The target is a DNA primase/polymerase bifunctional N-terminal domain-containing protein from Streptomyces.

Target sequence: MSDVRALVEPSPGVLVHTARDRELASAHWLLSAAPAIKEARREWAENGIAVLRCGGLFTAIRISADIVHAAAGTDDPAAVCDYLARILRGPVFADHTSRRFYALVPASTSRLPVWSGNTIPDVECLGGNSFLGVPRPGRDDPRETRCHWVVPLDGPGDLCSPHAVRQLIDYGRFKRAAAERADDE

Starting minibinder sequence: MSEQEELLAEYNKYFDLAYDLDEDDPKAQEYKKKAFEAADKLQEKLGVSPMDVMLAHAKLVEERNK

Modelled complex:
């Protein structure tokens, strides 16, 4: 009995076996959010970044890097990556051009009362008609690209908790405010 | 009933209360301050990292939502 055949033919819900299989499944899942799947696949192949629609399968919370760095207590990329992986335990990518982090969350997040108002400075939960440039899975080297994964998506729909993201944001804002008060001498 | 358990419970209580309020609500700001002051006490007095406090709370919320 081949491992591959057991995965394909068994009952619904059989999990992918390897990290590579989970990455492929994650890429296919992300592409199903694209307005045109063939075009998004081409954009990933050619540009490393594809435009995906938010609001169906996922959305994103856009967070200023200053908040993330304050929460982590550092701006060292490796330490920030480790911090985000541990505290959010879900997919995050960075855009160094805009100095922002994007945490992928359930599509319904933008409709939750705590997020729908978008009242937090330097933070936005993207709405259901938003388009987001998403880096190709495996694009994670900040020296080679300005938009890259910090914490990869590890399986279809394995997203960040909106609550955990809010906790990070609130803590980062608290630390930033405390640092500003300490400098007031 | 340990000091650690009391401060963790205080953090969890006040962050949950703040989470349900609008950002502009004065009670939300008061509750966030109380939560993060408890986290500061955990670090200063007991050596518990703020990341571990926040991770424990996130896991509790995840379990609650199942």
């Amino acid at each position: 009995m081949s491992d591959v055949r057991a995965l394909v033919e068994p009952s619904p819900g059989v999990l992918v076996h390897t990290a590579r299989d989970r990455e492929l499944a994650s890429a296919h899942w992300l592409l199903s959010a694209a307005p045109a799947i063939k075009e998004a696949r081409r954009e990933w192949a050619e540009n490393g970044i594809a435009v995906l629609r938010c609001g169906g399968l996922f959305t994103a919370i856009r967070i200023s890097a200053d908040i993330v760095h304050a929460a982590a207590g550092t701006d060292d990329p490796a330490a920030v990556c480790d911090y985000l992986a541990r505290i959010l335990r879900g997919p995050v990518f960075a855009d160094h051009t805009s100095r922002r982090f994007y945490a992928l969350v359930p599509a319904s997040t933008s409709r939750l009362p705590v997020w729908s108002g978008n009242t937090i400075p330097d933070v936005e939960c993207l709405g259901g008609n938003s388009f987001l440039g998403v880096p190709r899975p495996g694009r994670d080297d900040p020296r080679e690209t300005r938009c890259h994964w910090v914490v990869p998506l590890d399986g279809p729909g394995d997203l960040c908790s909106p609550h955990a993201v809010r906790q990070l944001i609130d803590y980062g804002r608290f630390k930033r405010a405390a640092a500003e008060r300490a400098d007031d001498e | 009933m340990s000091e650690q358990e009391e401060l963790l419970a205080e953090y969890n209580k006040y962050f949950d209360l703040a989470y349900d309020l609008d950002e502009d609500d004065p009670k939300a700001q008061e509750y966030k301050k109380k939560a993060f002051e408890a986290a500061d006490k955990l670090q200063e007095k007991l050596g518990v990292s703020p990341m571990d406090v926040m991770l424990a709370h996130a896991k509790l919320v995840e379990e609650r939502n199942k």

All complexes described here are computed models, and the binding outcomes drawn from them are predictions rather than measurements.

The swap of binder Met54 to Phe appears detrimental to predicted binding relative to the parent, meaning the best design so far. From helix 3, the methionine lies against target Ile87, Gln167 and Tyr171 and makes a backbone hydrogen bond with Gln167. The mutant cannot be placed reliably on the target, so its contacts are unknown, but a rigid ring may fit poorly where a flexible chain sits.

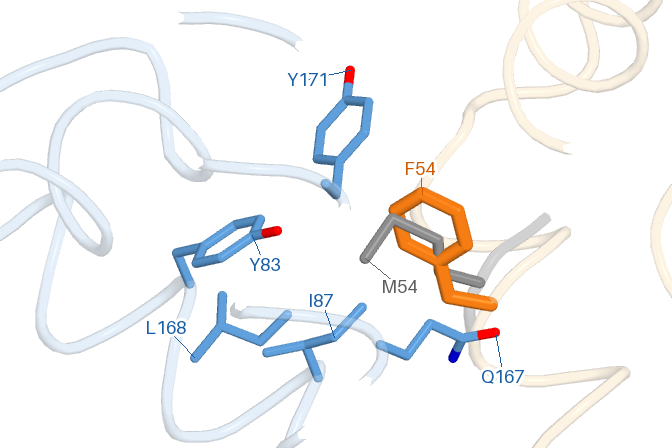
Binder Met54 to Phe, with the old side chain in gray, the new one in orange, and target residues including Ile87, Gln167 and Tyr171 in blue. Throughout, dashed lines are the polar contacts of just the one model drawn; a bond that most other predictions lack is treated as absent in the text.

For binder Met54 to Ile, the direction of predicted binding is steeply downward. Again no dependable pose emerges. Isoleucine is hydrophobic and similar in size to methionine, but it branches next to the backbone. Together, the two swaps suggest that the space between target Ile87 and Tyr171 suits a slender, adaptable chain, and Met54 stays.

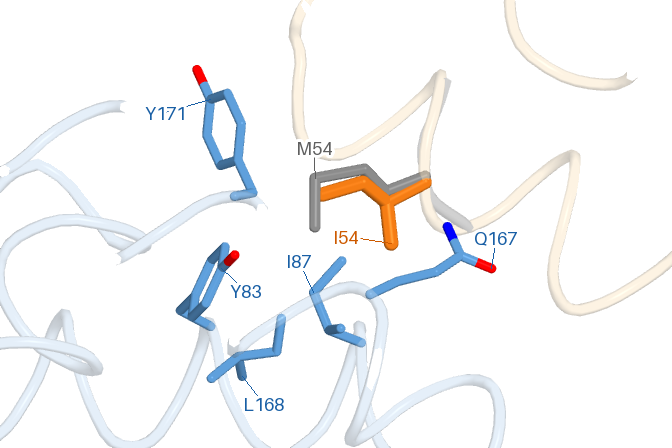
Binder Met54 to Ile, shown with target Tyr83, Ile87, Gln167, Leu168 and Tyr171.

Against this target, the Met51 to Ala mutant is predicted to be a far better binder than the parent. On helix 3, methionine touches target Tyr83, Arg86 and Ile87, whereas alanine reaches only Tyr83 and Arg86. Binder Asp52 gains a salt bridge with target Arg86 and binder Leu55 meets target Arg89, although binder Met54 parts from target Ile87. Removing bulk plausibly lets the helix settle against the arginines. Ala51 is carried forward.

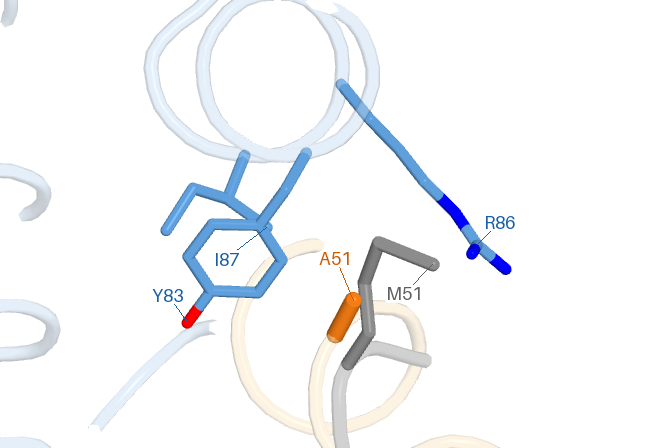
Binder Met51 to Ala, shown with target Tyr83, Arg86 and Ile87.

With Tyr11 changed to His, the binder is expected to underperform the parent by a wide margin. This helix 1 tyrosine hydrogen-bonds to target Gln167. Histidine can also form hydrogen bonds but may be too short to make this one, an inference that the mutant's uncertain placement leaves unchecked.

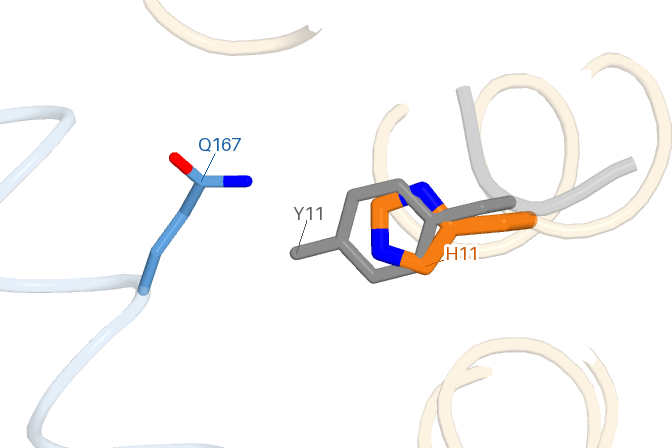
Binder Tyr11 to His, shown with target Gln167.

Swapping Ser49 to Glu in the binder leaves predicted binding about as it is. Serine and glutamate alike only graze target Arg86 from this loop position. The added negative charge forms no salt bridge with the arginine, which may be why it brings no benefit. The parent keeps Ser49.

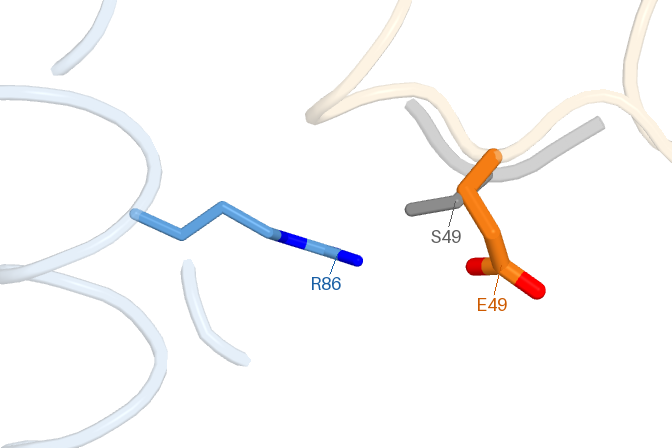
Binder Ser49 to Glu, shown with target Arg86.

Once Asp52 to Lys is introduced, the binder becomes much weaker in the prediction. The helix 3 aspartate forms a salt bridge with target Arg86, while lysine finds no lasting partner. Binder Met54 regains target Ile87, but this seems a poor exchange for losing an attraction and placing a positive charge near an arginine.

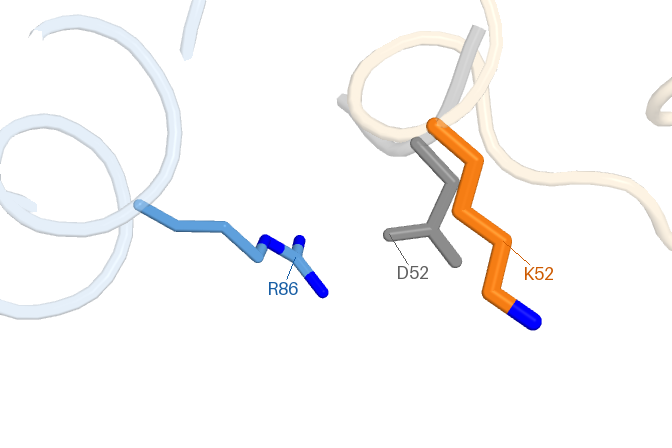
Binder Asp52 to Lys, shown with target Arg86.

Binder Asp40 to Leu appears harmful to computed binding. On helix 2, the aspartate pairs with the charge of target Lys175. Leucine instead rests against target Phe174, and binder Ala51 loses touch with target Tyr83. The new hydrophobic contact apparently does not repay these losses, and Asp40 is retained.

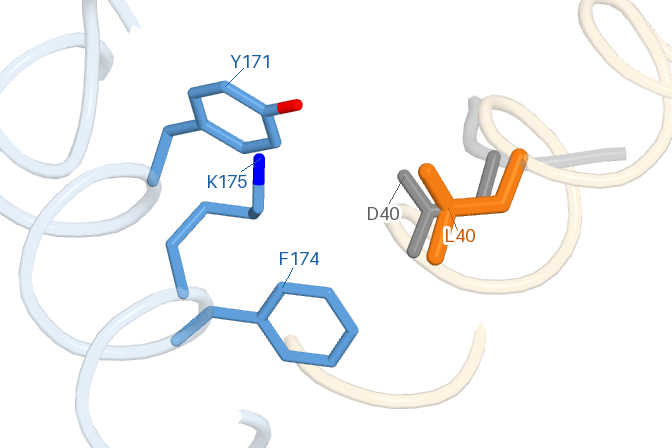
Binder Asp40 to Leu, shown with target Tyr171, Phe174 and Lys175.

With binder Asp16 to Tyr, predicted binding moves sharply downward. The helix 1 aspartate only brushes target His163, and the mutant has no trustworthy pose. The contacts do not explain so large a loss.

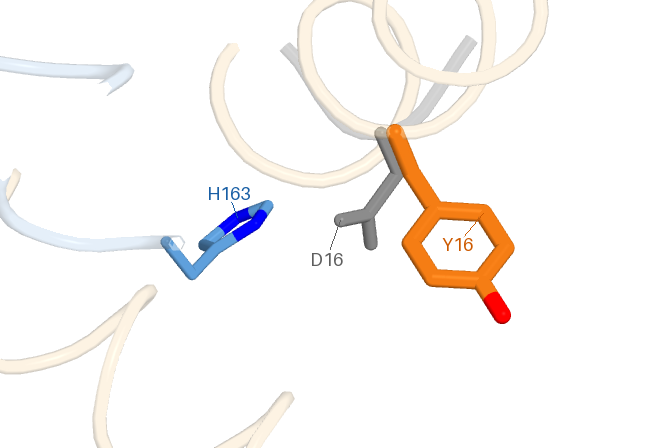
Binder Asp16 to Tyr, shown with target His163.

The Glu23 to Lys mutant is modelled as a far worse binder than the parent. From a binder loop, glutamate touches target Ile120 and forms salt bridges with Arg166 and Arg173, despite the like charge of target Asp170 nearby. Lysine merely leans on target Val114. Binder Phe15 also loses target Arg166 and Asp170, and binder Tyr19 loses target Val114, though binder Met54 recovers target Ile87. Reversing the charge beside the arginines probably loosens the neighboring part of helix 1.

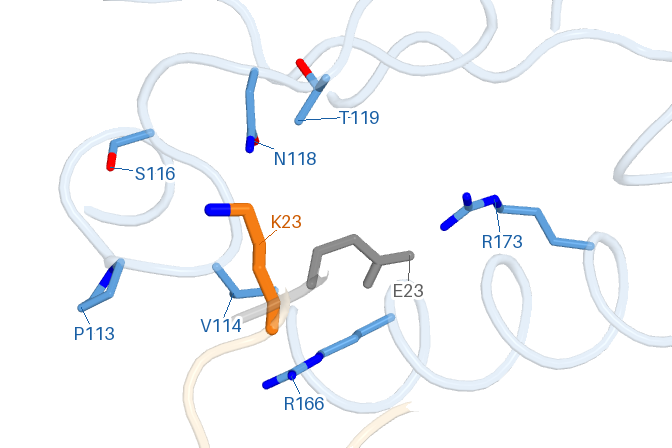
Binder Glu23 to Lys, shown with target residues including Val114, Arg166 and Arg173.

With Ser49 changed to Tyr, the binder is predicted to fall far short of the parent. The ring lies against target Arg86, which serine scarcely reaches. Binder Ala51 and Met54 gain target Ile87 and binder Ala58 gains target His163, but binder Phe15 loses target Arg166 and binder Tyr19 loses target Val114. Since glutamate is tolerated here, the bulky ring may be tipping the binder toward helix 3 at the expense of helix 1.

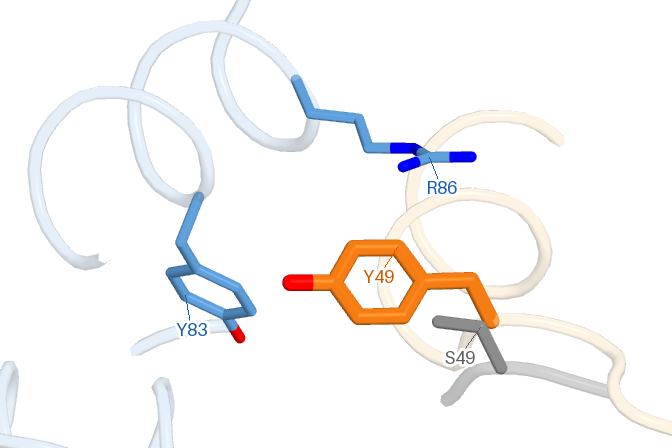
Binder Ser49 to Tyr, shown with target Tyr83 and Arg86.

Swapping Tyr19 to Ala in the binder greatly weakens predicted binding. The helix 1 tyrosine spreads across target Val114, His163 and Arg166, a surface that a methyl group is unlikely to cover. Lost packing is the probable cause, although the mutant's position on the target is too uncertain to confirm it.

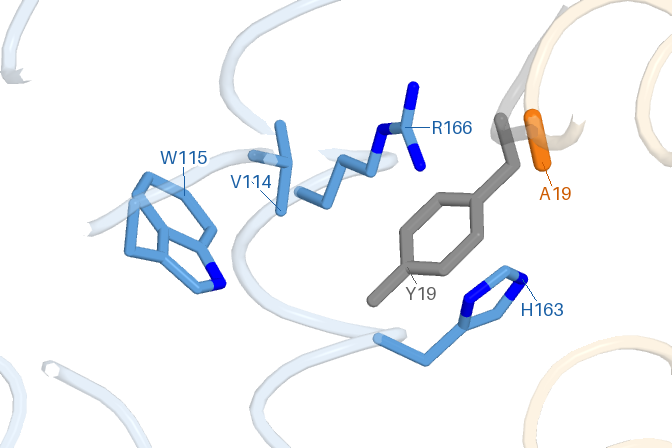
Binder Tyr19 to Ala, shown with target Val114, Trp115, His163 and Arg166.

Once Asp52 to Arg is introduced, the binder is expected to bind far more weakly. Like lysine, arginine gives up the salt bridge to target Arg86 and holds no stable contact. Binder Met54 and Ala58 pick up target Ile87 and Ala164, respectively, but binder Phe15 and Tyr19 shed contacts, and binder Lys59 approaches the like charge of target Arg89. Both basic swaps point to a preference for negative charge at position 52.

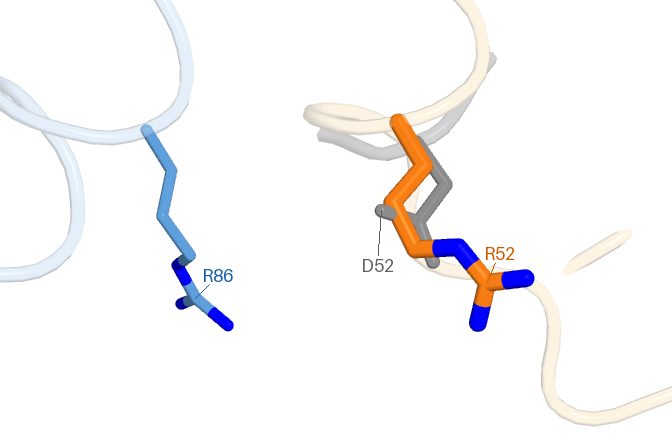
Binder Asp52 to Arg, shown with target Arg86.

Binder Pro50 to Thr appears beneficial to predicted binding. Both residues sit against target Tyr171 from the start of helix 3, so the contacts offer no clear explanation. Release from proline's backbone constraint is one possibility. Thr50 joins Ala51 in the parent.

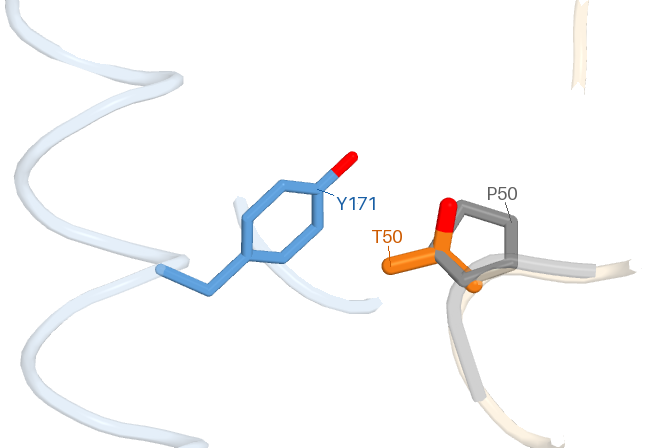
Binder Pro50 to Thr, shown with target Tyr171.

For binder Leu55 to Tyr, the direction of predicted binding is upward. Leucine on helix 3 touches only target Arg89, whereas tyrosine spans Ile87 and Arg89, and its flat ring plausibly suits both a hydrophobic side chain and an arginine. Binder Tyr11 gains packing with target Gln167, binder Lys33 meets target Phe174, and binder Thr50 hydrogen-bonds to target Tyr83. Binder Lys32 escapes the like charge of target Arg173, while binder His57 loses its hydrogen bond and packing with target His163. The benefit may therefore be spread across the interface. Tyr55 is carried forward.

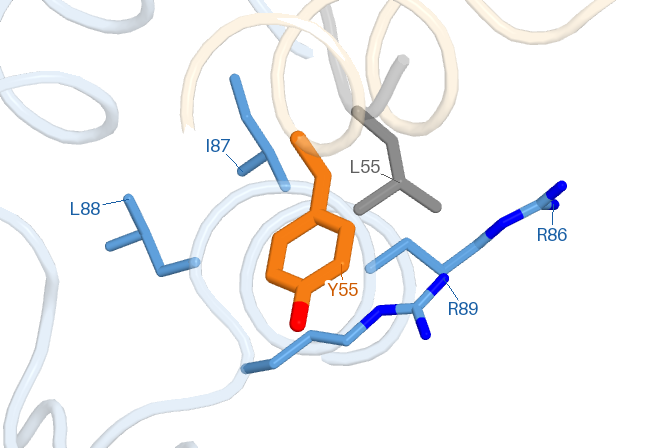
Binder Leu55 to Tyr, shown with target Arg86, Ile87, Leu88 and Arg89.

The Phe15 to Met mutant is predicted to be about as good a binder as the parent. On binder helix 1, phenylalanine covers target His163, Arg166, Gln167 and Asp170, while methionine only skims Gln167. Binder Tyr19 leaves target Val114 to contact Gln167 and hydrogen-bond to Asp170. This may compensate for the missing ring, and for the loss of binder Tyr11's packing with target Gln167 and binder Glu23's salt bridge to target Arg173. Phe15 stays.

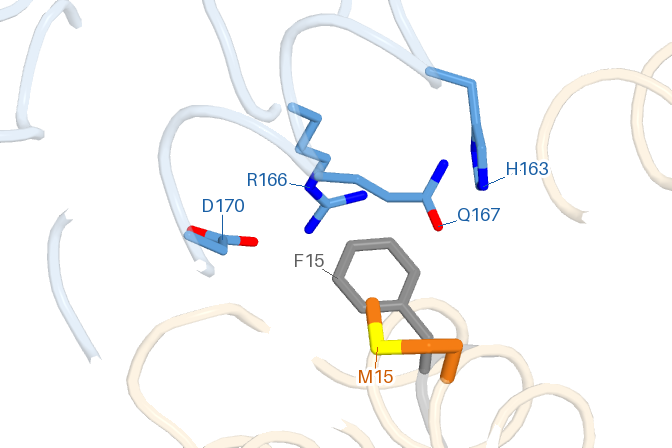
Binder Phe15 to Met, shown with target His163, Arg166, Gln167 and Asp170.

The best design overall combines Met51 to Ala, Pro50 to Thr and Leu55 to Tyr. It is predicted to bind far better than the start, and its interface is modelled with confidence.

Final minibinder sequence: MSEQEELLAEYNKYFDLAYDLDEDDPKAQEYKKKAFEAADKLQEKLGVSTADVMYAHAKLVEERNK

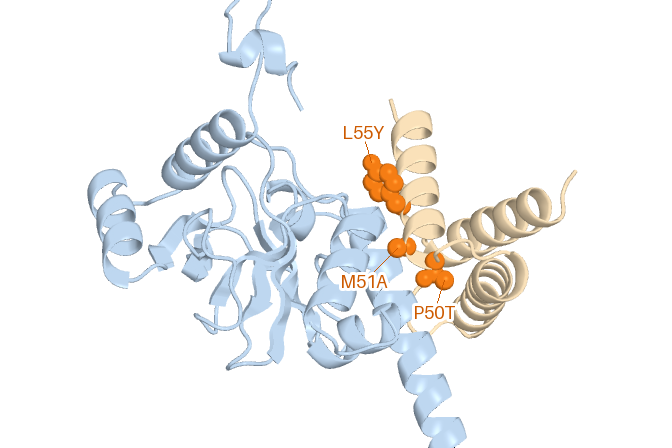
The whole final complex, with the target in pale blue, the binder in pale orange, and the side chains that differ from the start as orange spheres.

The predictions favor a binder that sets aromatic side chains along the target helix from His163 to Lys175. Binder Tyr11 and Tyr19 are sensitive to the swaps tried, Phe15 can give way to methionine, and the untested Phe36 covers target Asp170, Tyr171 and Phe174. Acidic residues are preferred opposite the target's positive charges: binder Glu23 at target Arg166 and Arg173, Asp40 at target Lys175, and Asp52 at target Arg86.

On binder helix 3, the models favor threonine at 50, a small side chain at 51, flexible methionine at 54 and tyrosine at 55. They disfavor positive charge at binder positions 23 and 52, leucine at 40, phenylalanine or isoleucine at 54, and tyrosine at 16 or 49, even though the original residues at those last two positions hardly meet the target.